Shaping a Nanobody Against the Obg Domain

The target is the Obg domain of the GTPase Obg from Rhodospirillum rubrum. The site is made mostly of glycine-rich loops, where aromatic rings and prolines lie among charged side chains.

The target sequence is: MKFLDQAKIFVKSGDGGNGCVAFRREKNIEFGGPDGGHGGRGADVIVEAVPNLNTLIDFRYQQHFKAARGRDGSGDNRTGKSGEATIIKVPVGTQIFEDDRKTLIADLSRPGQRVRLAKGGDGGFGNAHYKSSTNQAPRRADPGWPGQEIWVWLRLKLI

The starting binder is a 124-residue nanobody: EVQLVESGGGLVQPGGSLRLSCAASGRTDSIDMMGWYRQAPGKGRELVAGIYYIPGSTGYADSVKGRFTISRDNAKNTLYLQMNSLRPEDTAVYYCAFKERRDSSDPDYYTVYWGQGTLVTVSS

Computed backbone of the complex, before any changes:
């Protein structure tokens, strides 16, 4: 039971939030300029080596880690809130491999060492970003960019 | 400074296949994501598929999962979209996008480079 020294986990970083299409409401102007804000960034998935763990046993009970989505933008140039990073804690001495079990992603050999295992997706630009001399009232915004989904192997090295 | 040229669009019958190409020129060493968008008449531009430089990381719109495959050839600096089992609702102008993300304290700092688009028409 104390010898669980490898585990397979799934991680999904957060998708970005959508950019907003919005227009200002101005007195005596039927149609105001664009003011749609950006979507927020999706949350990263980060793996951190900690000295107070010495087995991968917890990953028998939790194998899926999904980080928060960024919030959509809104009018008044308001950027959506970015997702808070998801921290996966592992023992010092944990190696991370791609799904093939051969390609080393990271070797977390020191306390506090981190790796960003999956980047959150960027938030999409709102319509205010796309204002130009040739398009003073754009009706387009970017969607949020997708997060990353990966399977990895964790391997704890023996002393 | 990144220039993108799409090709491979055309008229095809429902159930048919097309392969889109996006040739990139200029500096691409700061690109973090590449993708395909499409825009149907009277509609907004929507994401179809994206690929990150991190290995094994692709994403698809639900409407195209299982039918479309995104890929790239690093040696040719070219992005591909293989489109199978095409439907009339796939009719759109398809745009290639390369997204550059700068390392800065401002996480909203990116530039998107767009191609001119290639038309795909699916009709009998």

Numbering runs sequentially along each chain and follows no antibody scheme. At the start, the binder's framework and three binding loops, CDR1 to CDR3, meet the target around H38, D122, F125 and the stretch from D142 to Q148. Every structure and outcome here is a computed prediction, and none comes from an experiment. Each mutant is made from and compared with the baseline, the best design so far.

1. If the baseline acquires Y52W, which way does binding move? Downward, the prediction says. The binder's Y52, in CDR2, rests against target P146 and Q148 and hydrogen bonds to the P146 backbone. With tryptophan, no reliable binding arrangement emerges. The larger ring lacks the hydroxyl and may fit this spot poorly, so tyrosine stays.

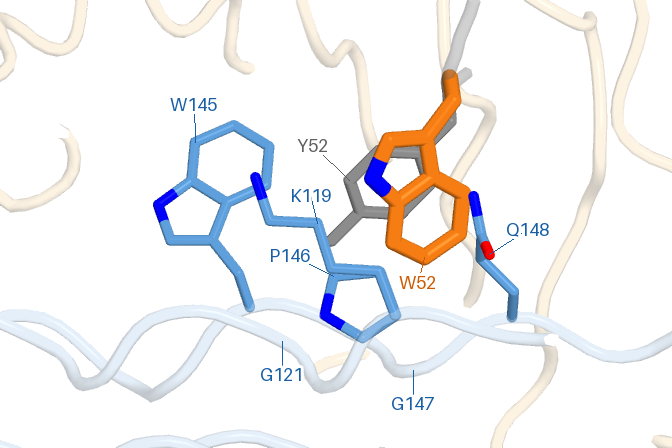
Y52W near target P146 and Q148, with the old side chain in gray, the new one in orange and target residues in blue. Each close-up shows one of several predicted models, with close polar atoms joined by dashes; the text goes by what most predictions agree on, which may be fewer bonds.

2. Is K99S harmful or helpful? Very harmful to predicted binding. The binder's K99, in CDR3, forms a salt bridge with target D122 and lies against target W145. Serine has neither the charge nor the reach, which probably explains why this mutant cannot be placed on the target with confidence.

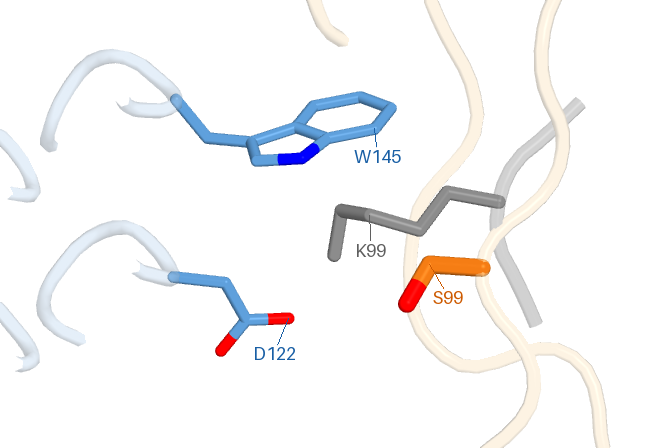
K99S beside target D122 and W145.

3. After M33V, does the binder hold the target more or less avidly? Far more avidly, by the prediction. In CDR1, valine touches target W145 and P146 just as methionine does. Elsewhere, binder L47 gains contact with target D15 and binder S57 gains a hydrogen bond to target Q148, while binder Y110 loses its bond to the target's F125 backbone. A shorter, stiffer side chain may let the surfaces settle together better. M33V joins the baseline.

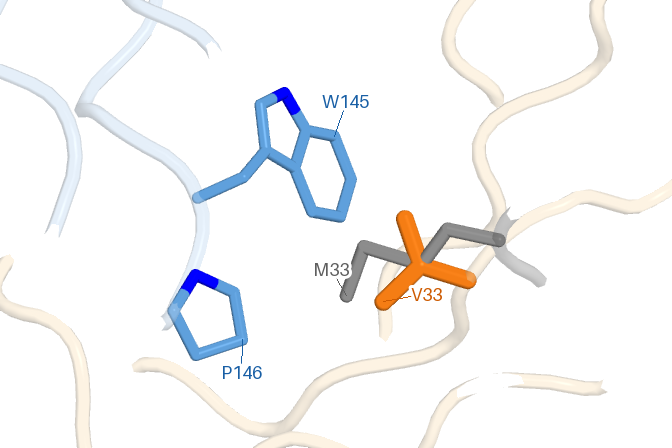
M33V beside target W145 and P146.

4. Can you tell whether Y110L damages or benefits the interface? Binding is expected to suffer badly. The binder's Y110, in CDR3, leans on target F125 and hydrogen bonds to the backbone of target G123. Leucine only grazes target F125 and H129. Hydrophobic character alone seems insufficient here, so tyrosine is kept.

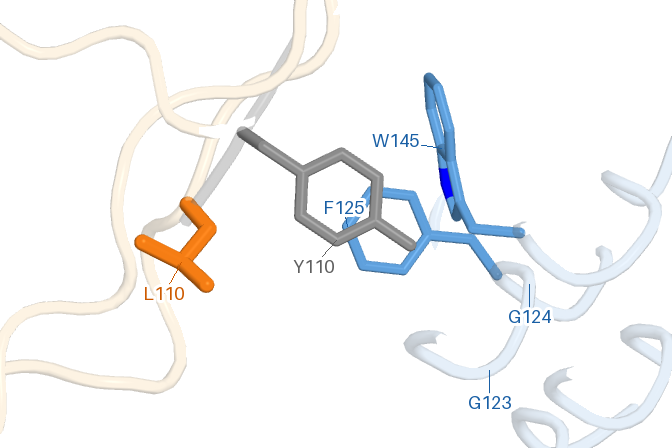
Y110L with target G123, F125 and W145.

5. Would D108N hurt or help the binder's grip? Neither, as predicted binding holds about steady. In this baseline, the CDR3 aspartate only brushes target F125, and asparagine does the same. The negative charge appears to matter little, and the mutation is not adopted.

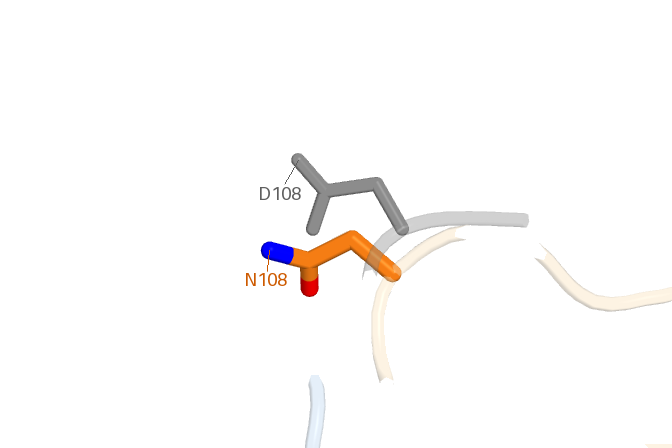
D108N, with no target residue near enough to be drawn.

6. Suppose the baseline takes on K99I: where does binding go? Steeply down, according to the prediction. Lysine pairs with target D122 and contacts target W145, whereas the isoleucine mutant finds no dependable position. Isoleucine could in principle suit a tryptophan neighbor, yet it fails as serine does, suggesting that lysine's charge and length are what count.

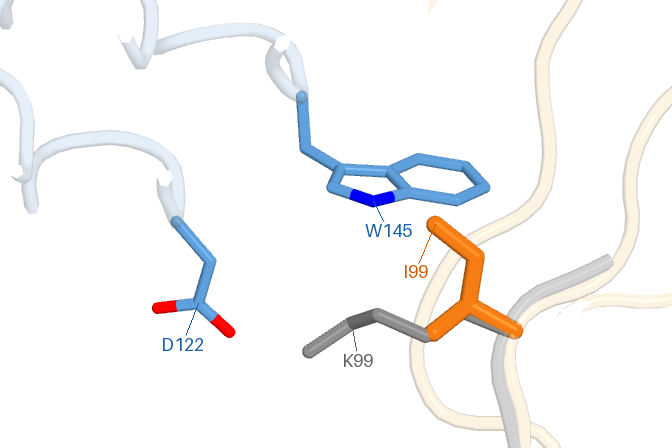
K99I laid onto the earlier design's pose, with target D122 and W145.

7. Is Y52G helpful or harmful? Severely harmful, as modelled. Glycine gives up tyrosine's hold on target P146 and Q148 and makes no lasting contact itself. Binder L47 also leaves target D15. Binder Y110 gains a hydrogen bond and packing with target W145, but this apparently cannot make up for the missing ring.

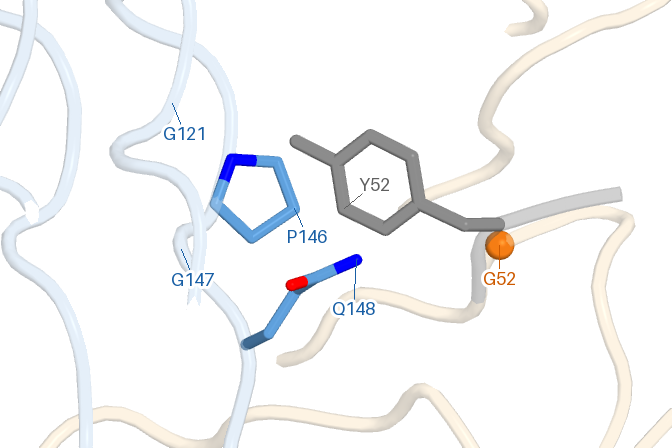
Y52G with target P146, G147 and Q148.

8. With D108H, is binding more or less avid? More avid, the prediction indicates. Where aspartate only skims target F125, histidine sits against target H38 and hydrogen bonds to the backbone of target G39. Binder R45 and K99 gain packing with target P143 and D122 respectively, binder Y110 hydrogen bonds to target W145, and binder D32 no longer lies near the like charge of target D122. Since asparagine changes little, the benefit probably comes from what the ring can reach more than from removing a charge. The baseline becomes M33V/D108H.

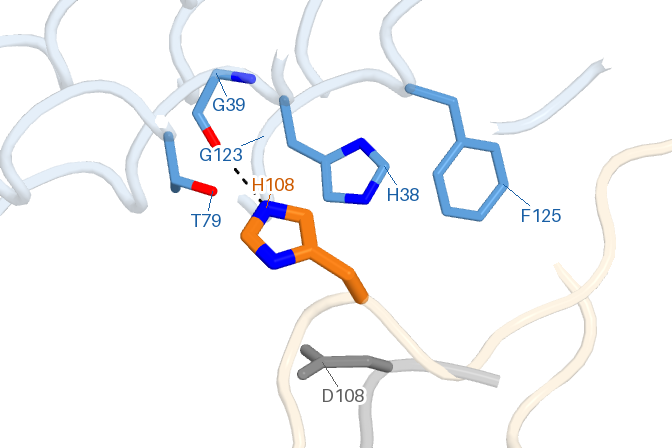
D108H with target H38, G39 and F125.

9. Can you say whether A97M benefits or damages the interface? Predicted binding suffers greatly. At the base of CDR3, both alanine and methionine touch target W145. With methionine, binder Y110 and W114 gain contacts, but binder V33, Y52 and S57 lose their packing against target W145, P146 and Q148 respectively. The longer side chain may push this target loop out of its seat, and alanine stays.

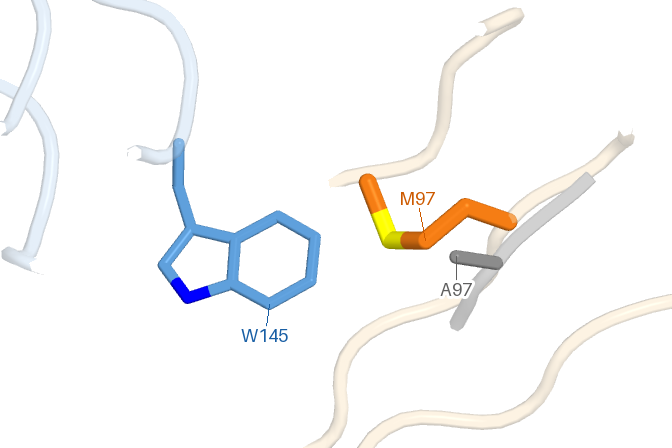
A97M beside target W145.

10. Would V33Y loosen or tighten the grip? It is expected to loosen it considerably. Tyrosine still meets target W145 and P146, and some contacts appear elsewhere. However, binder Y37 loses its hydrogen bond to the target's G144 backbone, binder R45 leaves target P143, and binder S57 loses its bond to target Q148. The bulky ring plausibly shifts the whole interface.

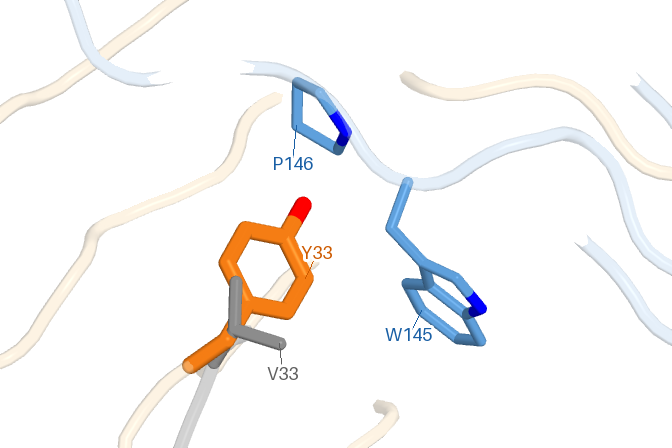
V33Y beside target W145 and P146.

11. If G50Q enters the baseline, in which direction does binding move? Sharply downward, as computed. The binder's G50, in CDR2, makes only glancing contact with target P146, yet glutamine leaves the complex without a trustworthy arrangement. Glycine may be valuable for the room it leaves.

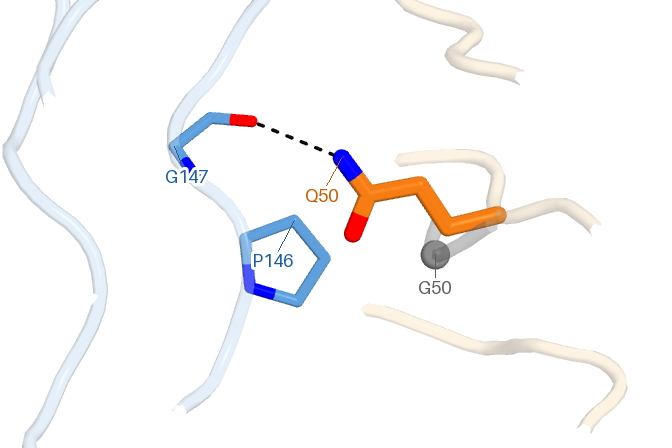
G50Q near target P146 and G147.

12. Is G50R harmful or helpful? Strongly harmful in the prediction. Arginine puts a long, positive side chain where glycine just reaches target P146, and no convincing complex results. Crowding would explain both this and the glutamine result.

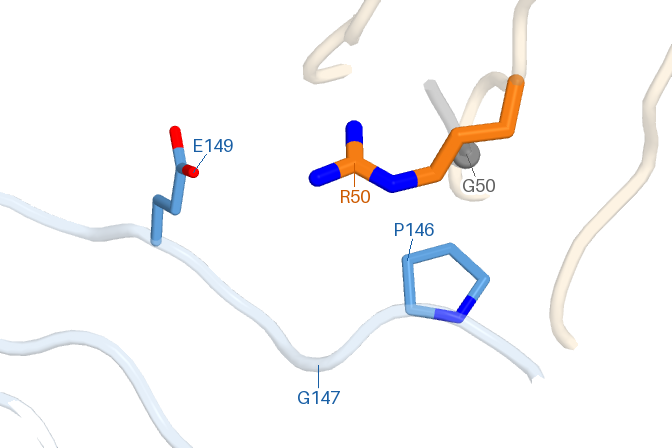
G50R near target P146, G147 and E149.

13. After G35N, does the nanobody bind more or less avidly? Much less avidly, by the prediction. The binder's G35, in CDR1, lies at the edge of contact with target W145, and with asparagine the binder's placement becomes uncertain. Even a modest side chain may take space that the target's tryptophan needs, so glycine stays.

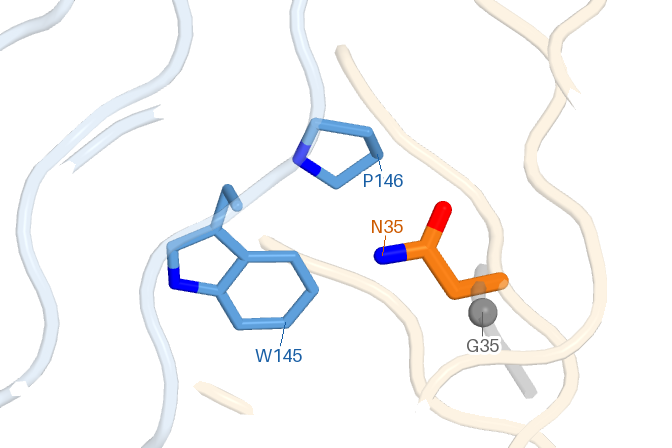
G35N near target W145 and P146.

14. Can you tell whether V33I damages or improves the interface? Binding is predicted to suffer. Isoleucine keeps valine's contacts with target W145 and P146, but binder Y52 loses its packing with P146 and binder Y110 with W145. Binder D32 also returns near target D122, an unfavorable pairing of negative charges. A single extra carbon seems enough to disturb the fit.

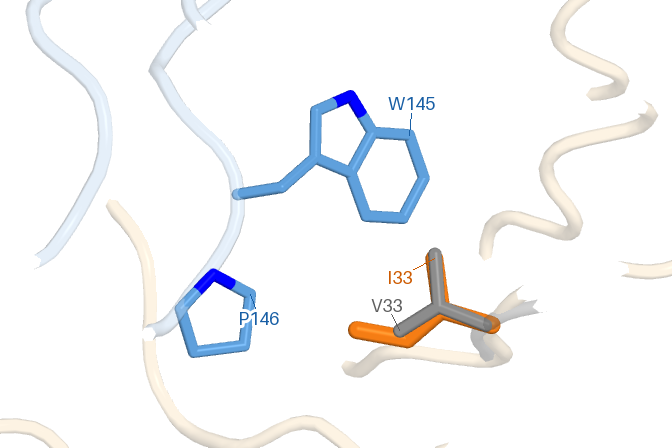
V33I beside target W145 and P146.

15. Would Y52K help or hurt the grip? It is expected to hurt it badly. Lysine still touches target Q148, but tyrosine's packing and backbone hydrogen bond with target P146 are gone, and binder S57 no longer lies against Q148. Aromatic rings stack well on proline, and a flexible charged chain is probably a poor substitute.

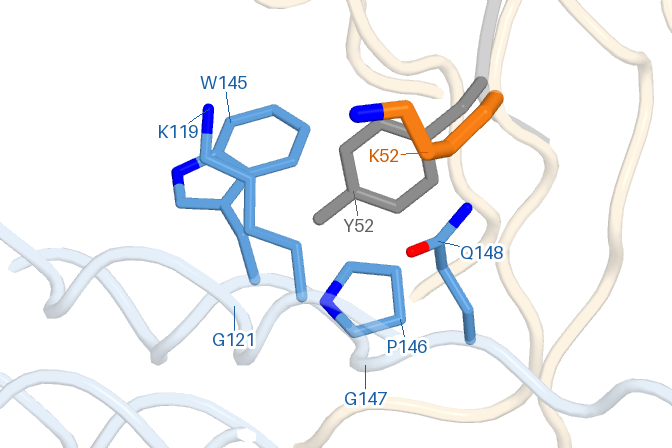
Y52K with target P146, G147 and Q148.

16. Imagine the baseline with G50E: which way does binding go? Far downward, the prediction says. Glycine's light touch on target P146 gives way to a complex with no settled geometry. Neutral, positive and negative replacements all fail here, which points to size more than charge.

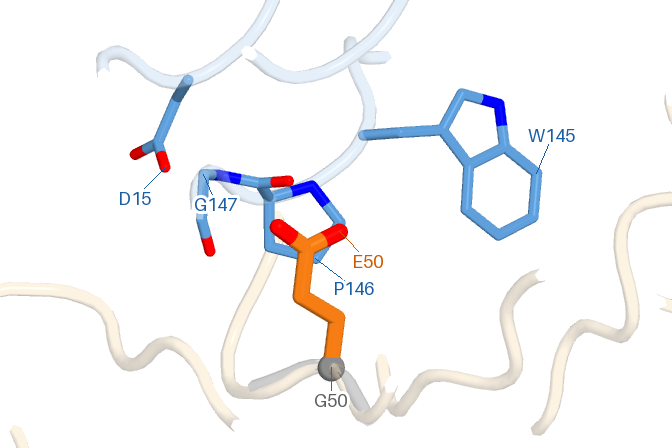
G50E laid onto the earlier design's pose, with target D15, W145, P146 and G147.

The best design is M33V/D108H, which has a confidently modelled interface and is predicted to bind far better than the start. Its sequence is: EVQLVESGGGLVQPGGSLRLSCAASGRTDSIDVMGWYRQAPGKGRELVAGIYYIPGSTGYADSVKGRFTISRDNAKNTLYLQMNSLRPEDTAVYYCAFKERRDSSDPHYYTVYWGQGTLVTVSS

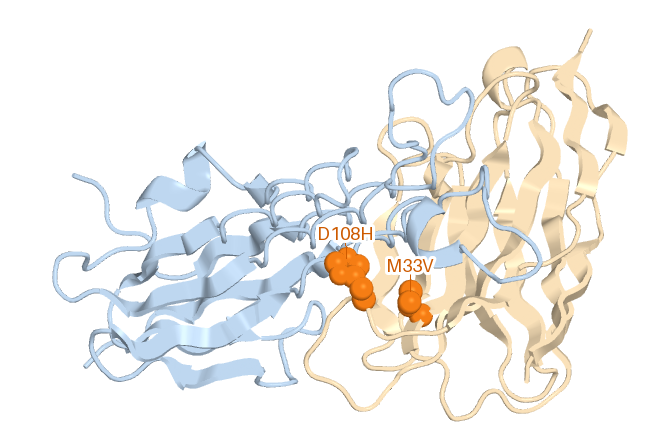
The whole final complex, with the target in pale blue, the binder in pale orange and the side chains that differ from the start as orange spheres.

What, then, does this target want from a binder? The predictions favor a close-fitting cradle for target W145 and P146, with a compact valine at binder position 33, a small alanine at 97, glycines at 35 and 50, and a tyrosine at 52 that offers both a ring and a hydrogen bond. Binder framework residues Y37, R45, L47 and W114 add contacts along the same loop, and binder D62 and K65 form salt bridges with target K66 and E149, though no mutant tests these.

In the binder's CDR3, the predictions favor a long, positive lysine at 99 for target D122, a histidine at 108 for target H38 and G39, and a tyrosine at 110 for target G123, F125 and W145. They disfavor added bulk at binder positions 33, 35, 50 and 97, loss of the lysine at 99, and trading either of the tyrosines at 52 and 110 for a side chain that does only part of its job.